# Fitting a nanobody to a Streptomyces GmrSD domain protein

How does a binder cover a surface where oily side chains sit beside charged ones? Burying hydrocarbon is generally favourable, but stripping water from a charge is costly unless a partner replaces it. That is the problem at this mostly helical site on a Streptomyces protein containing a GmrSD restriction endonuclease C-terminal domain.

Target sequence: MAGSTAGRGGRRLRTLLLAACASLTVAAGCTPLQVERADGRFHTASPEATASKPPPKKSPTPTPTPSRTLASKGFPPDAKTARAQLAALQVAWGKNWETYKRAEFGETWSDAVDVPGGRNGCDTRDDVLRRDLKNLKEGDRNPCVVVSGTLVDPYTGKELPYYYRRASQIESDHIVALGAAWRAGAWAWSPQQRLNYANDLDVLLATDKETNTAKSSQTPDKWKPPRQAYWCEYARRWTGIKAKYKLTVTAPEKLALQDMLATCK

Starting nanobody: EVQLVESGGGLVQPGGSLTLSCAASGFTSDIQIMAWYRQAPGKKRELVAGITLNGRPFYMDSVKGRFTISRDNAKNSVYLQMNSLRAEDTAVYYCAALESGAEPRLYWGQGTLVTVSS

Every structure and outcome here is computed, not measured. Numbering is sequential along each chain, rather than following an antibody scheme.

At the start, the binder's Ile33, Leu47, Phe58 and Leu98 gather around Leu255 on a target helix. Nearby target residues include nonpolar Ala251 and Pro252, polar Gln258, charged Lys254 and Asp259, and the loop residue Trp93.

1. Q: Do T52I and R105Q together help or harm binding? A: They harm predicted binding, so the starting design stays. Originally, binder Thr52 in CDR2 grazes target Ala251, and Arg105 in CDR3 grazes target Gln258. The variant cannot be placed reliably on the target. Such faint contacts do not explain the loss, and neither substitution can be blamed alone.

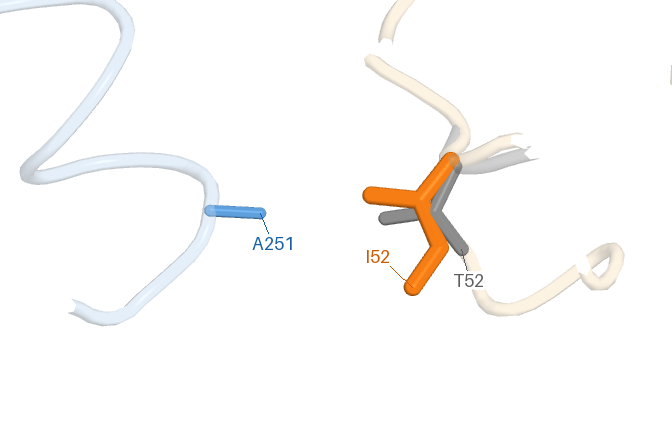
T52I beside target Ala251, overlaid on the earlier pose, with the old side chain gray, the new one orange and the target blue. Throughout, dashed lines are the polar contacts of just the one model drawn; the text goes by what most predictions agree on, which may be fewer bonds.

2. Q: Do F58H and P104S make the nanobody less effective at binding? A: Yes, it is predicted to be less effective, and the pair is dropped. Binder Phe58 in CDR2 rests against target Trp93, Ala251, Pro252 and Leu255. Pro104 in CDR3 meets target Ala87 and makes a backbone hydrogen bond to Gln258. The variant has no dependable pose. Polar histidine may suit the oily patch poorly, though the pairing leaves that unproven.

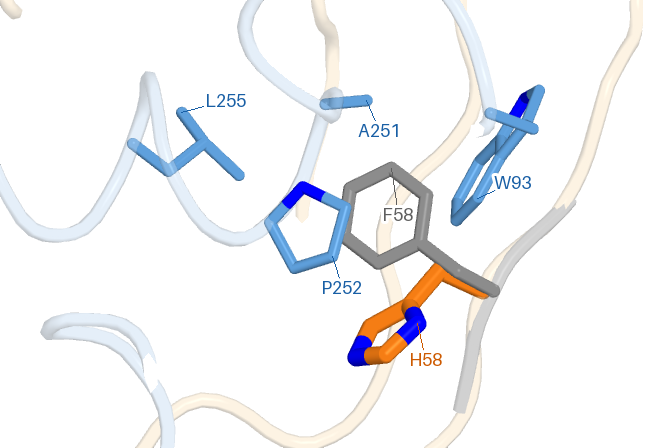
F58H overlaid on the earlier pose, among target Trp93, Ala251, Pro252 and Leu255.

3. Q: Which binds more tightly, the Q32E variant or the best design so far? A: The variant, by prediction, so Q32E is carried forward. Binder Gln32 in CDR1 lies against target Lys254 and hydrogen-bonds to it. Glutamate keeps the packing and forms a salt bridge. The gain probably comes from adding a complementary charge with almost no change in shape.

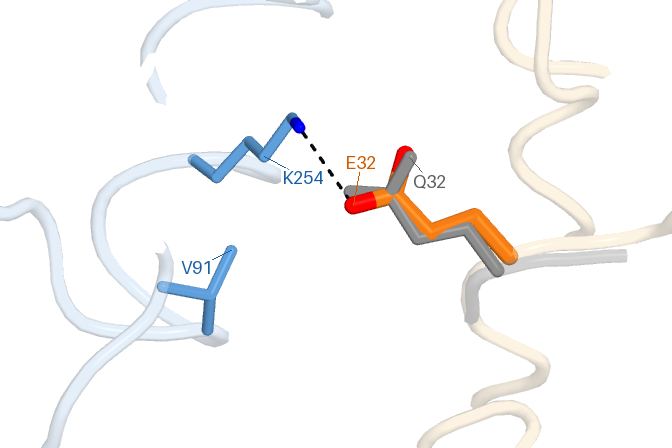
Q32E with target Val91 and Lys254.

4. Q: Should the variant with R105S and L106F be considered a downgrade? A: Yes, a large predicted downgrade, and it is set aside. In the binder's CDR3, Arg105 skims target Gln258, while Leu106 sits against Gln258 and Asp259. After substitution, no convincing arrangement emerges. The lost charge, the bulkier ring or both could be responsible.

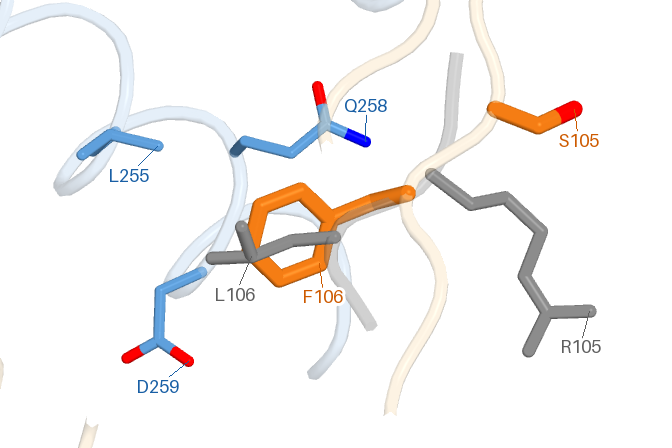
L106F and R105S with target Leu255, Gln258 and Asp259.

5. Q: Is E32W likely to make the binder stickier? A: No, it is predicted to be far less sticky, so Glu32 stays. Tryptophan cannot reproduce the salt bridge to target Lys254, and the binder's placement becomes uncertain. With glutamate also beating glutamine, this position appears to prefer a slim polar partner for the lysine, ideally a negative one.

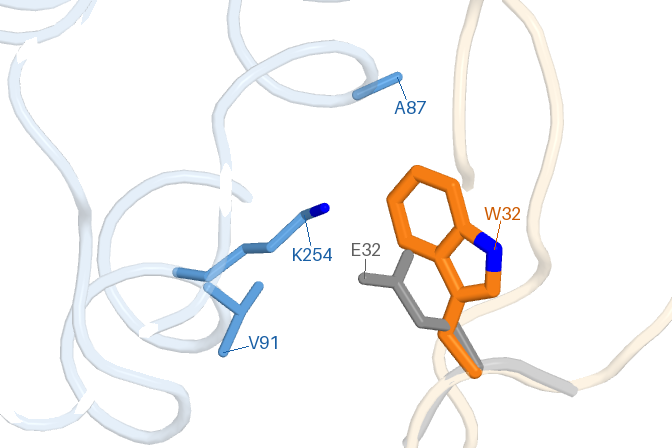
E32W superimposed on the earlier pose, near target Ala87, Val91 and Lys254.

6. Q: Does F58Y favour or disfavour binding? A: It strongly disfavours modelled binding, and the binder keeps Phe58. Tyrosine adds just a hydroxyl to the ring that meets target Trp93, Ala251, Pro252 and Leu255, yet no reliable pose remains. Burying a polar group here is probably costly, which would also fit the histidine variant.

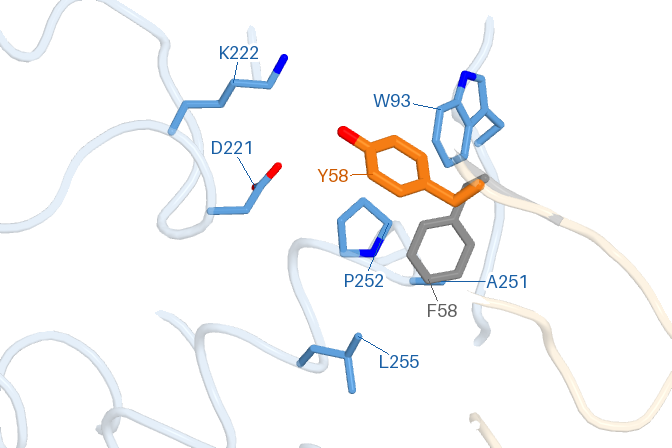
F58Y on the earlier pose, with target Trp93, Asp221, Lys222, Ala251, Pro252 and Leu255.

7. Q: Plainly, does A102Y help or harm? A: It harms predicted binding and is not kept. Binder Ala102 in CDR3 just reaches target Ala84. Tyrosine brushes target Arg83, Ala84 and Ala87 without settling against any of them, so it may add bulk without useful packing.

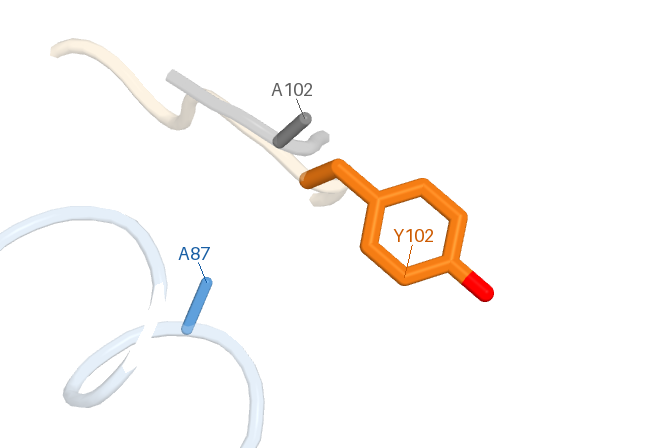
A102Y beside target Ala87.

8. Q: Does I33T leave the binder less effective? A: Yes, far less effective in the prediction, so Ile33 remains. This CDR1 residue presses against target Ala251 and Leu255, whereas the threonine variant finds no trustworthy placement. Threonine is also branched, but smaller and polar, and probably covers these nonpolar neighbours poorly.

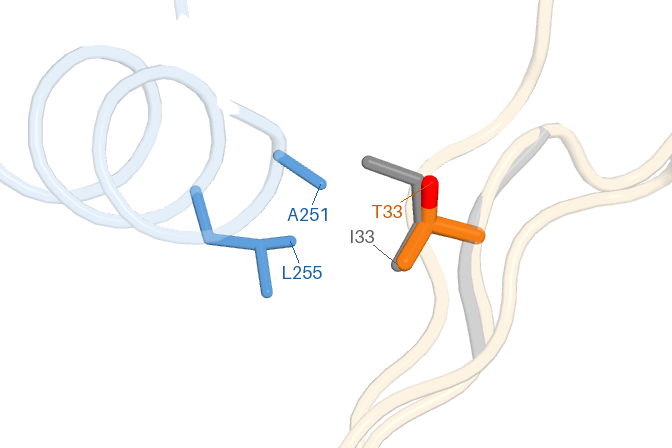
I33T overlaid on the earlier pose, with target Ala251 and Leu255.

9. Q: Which holds the target more tightly, the variant with R56V and L98M or the best design so far? A: Neither; their predicted binding looks equivalent, and the pair is not adopted. Binder Arg56 in CDR2 leans on target Trp93, while valine makes no lasting contact. In CDR3, Met98 meets target Lys254, Leu255 and Gln258 just as leucine does. The arginine contact may be dispensable, unless the two effects cancel.

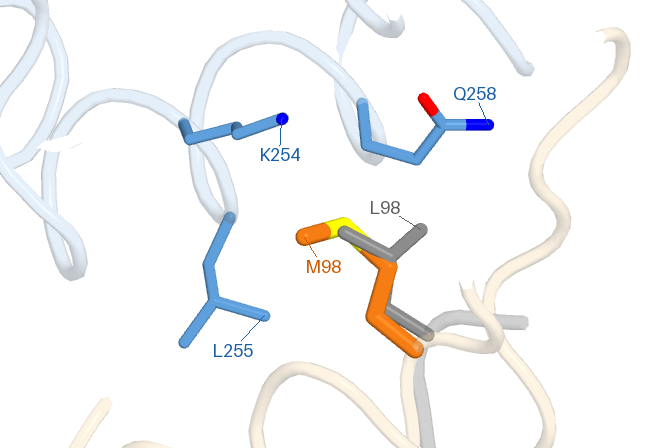
L98M with target Lys254, Leu255 and Gln258.

10. Q: Does A102V count as a downgrade? A: No, it is predicted to be essentially a lateral move, and alanine stays. Binder Ala102 grazes target Ala84, and valine adds only a light touch on Ala87. This peripheral position seems to tolerate a modest increase in size better than it tolerates tyrosine.

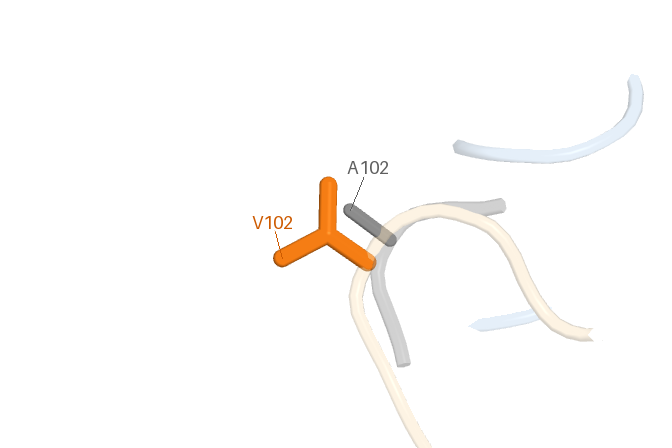
A102V, with no target residue close enough to draw.

11. Q: Should we expect R105E to make the binder stickier? A: No, the prediction is much less sticky, so Arg105 is retained. This binder residue only skims target Gln258, yet the glutamate variant has no clear pose, so direct contacts do not explain the result. Glutamine and serine here also appear in poorer variants, suggesting that arginine's charge or its influence on CDR3 shape matters.

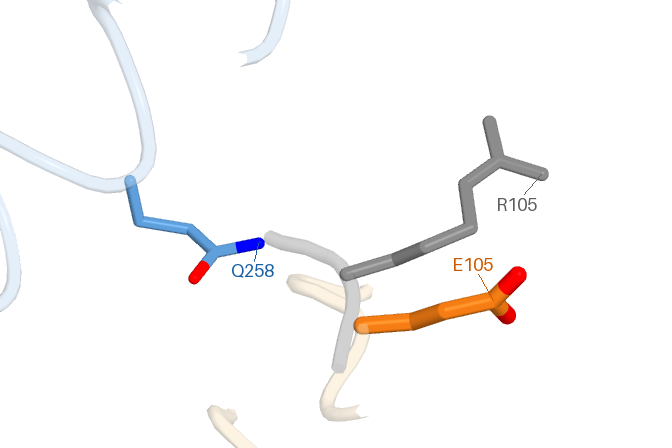
R105E beside target Gln258.

12. Q: Is L106I favourable or unfavourable for binding? A: Neither, as computed, and the binder keeps Leu106. Isoleucine preserves leucine's contacts with target Gln258 and Asp259 and also reaches Leu255. Either aliphatic shape seems to fit, and the added contact brings no evident benefit.

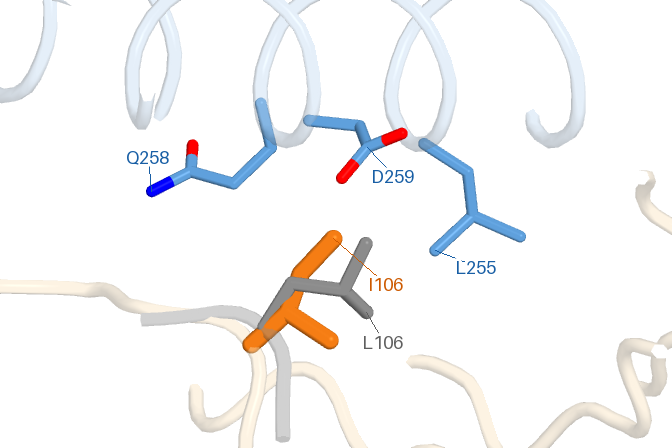
L106I with target Leu255, Gln258 and Asp259.

13. Q: Does E103D help or harm binding? A: It helps predicted binding and joins Q32E in the best design so far. Binder Glu103 in CDR3 makes only glancing contact with target Lys80, whereas aspartate forms a salt bridge with target Arg83. The charge is unchanged, so the shorter side chain probably positions it better.

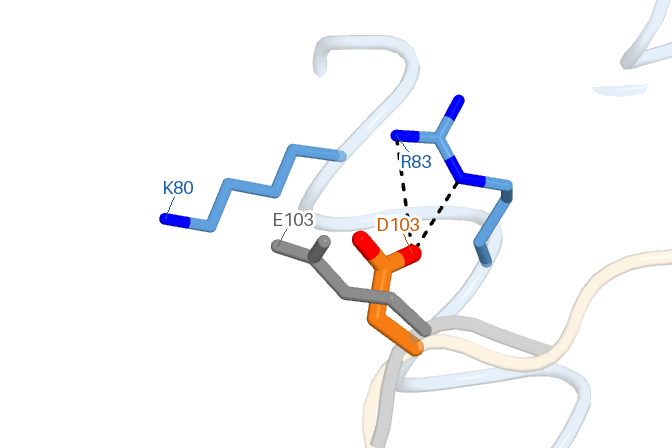
E103D with target Lys80 and Arg83.

14. Q: Do L98M and A102K render the binder less effective? A: Yes, predicted binding is weaker, and both are dropped. Binder Met98 keeps leucine's contacts, while position 102 shifts from brushing target Arg83 and Ala84 to brushing Ala87. Binder Leu47 gains packing with target Leu255, as does Pro104 with target Leu86 and Gln258. However, the binder loses Asp103's salt bridge, Pro104's backbone hydrogen bond and Leu106's contact with target Asp259. A lysine near target Arg83 may unsettle the loop, though it is not tested alone.

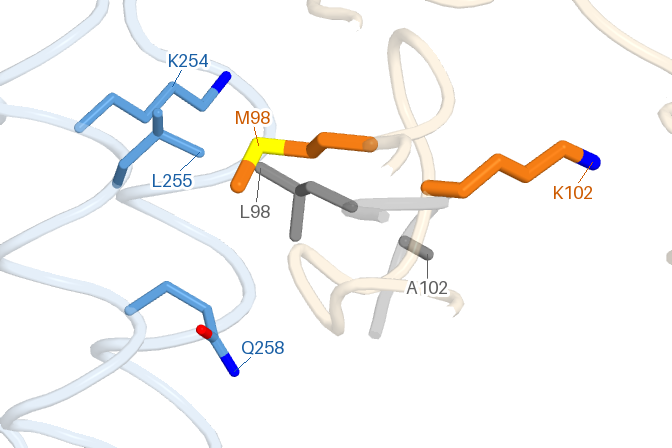
L98M and A102K with target Lys254, Leu255 and Gln258.

15. Q: Which binds more tightly, the variant with T52L and P104S or the best design so far? A: The variant is predicted to, and both substitutions are kept. Binder Leu52 grazes target Ala251, as threonine does. Ser104 trades proline's contact with target Ala87 and hydrogen bond to Gln258 for light touches on Arg83 and Gln258. Binder Leu47 and Ala102 settle against target Leu255 and Ala84 respectively, while Asp103's salt bridge and Leu106's contact with target Asp259 disappear. The interface may be reseating, but neither substitution can take sole credit.

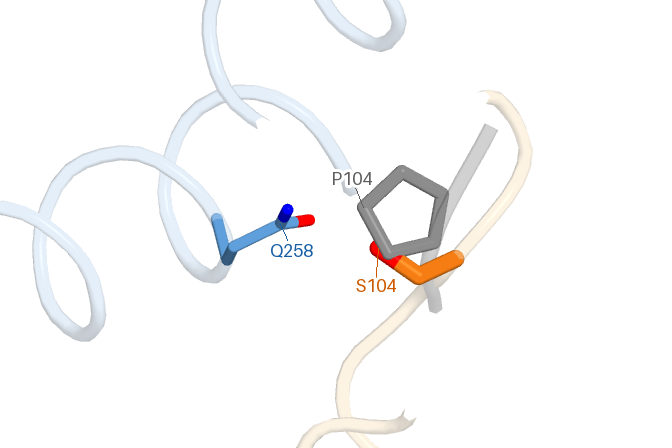
P104S near target Gln258, with the old binder laid onto the new pose.

The best design overall carries Q32E, T52L, E103D and P104S. Its predicted binding is far better than the start's, with moderate confidence in the modelled interface.

Final nanobody: EVQLVESGGGLVQPGGSLTLSCAASGFTSDIEIMAWYRQAPGKKRELVAGILLNGRPFYMDSVKGRFTISRDNAKNSVYLQMNSLRAEDTAVYYCAALESGADSRLYWGQGTLVTVSS

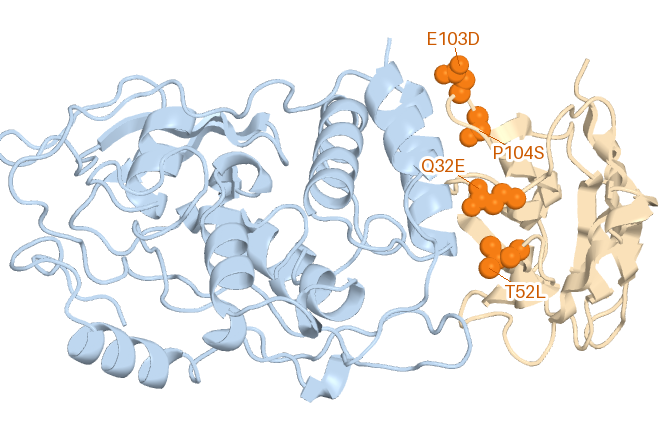
The final complex, with the target pale blue, the binder pale orange and side chains that differ from the start as orange spheres.

The predictions favour nonpolar cover around target Leu255, supplied by binder Ile33, Leu47, Phe58 and Leu98, with glutamate at binder position 32 pairing with target Lys254. Binder Arg56 rests on target Trp93 but may be replaceable. In CDR3, they favour a small residue at 102, arginine at 105 and leucine or isoleucine at 106. Binder Asp103 is preferred to glutamate, although its salt bridge is absent from the final model, and Leu52 and Ser104 are supported only as a pair. On the binder, they argue against polar groups at 33 or 58, large rings at 32 or 102, and a negative charge at 105.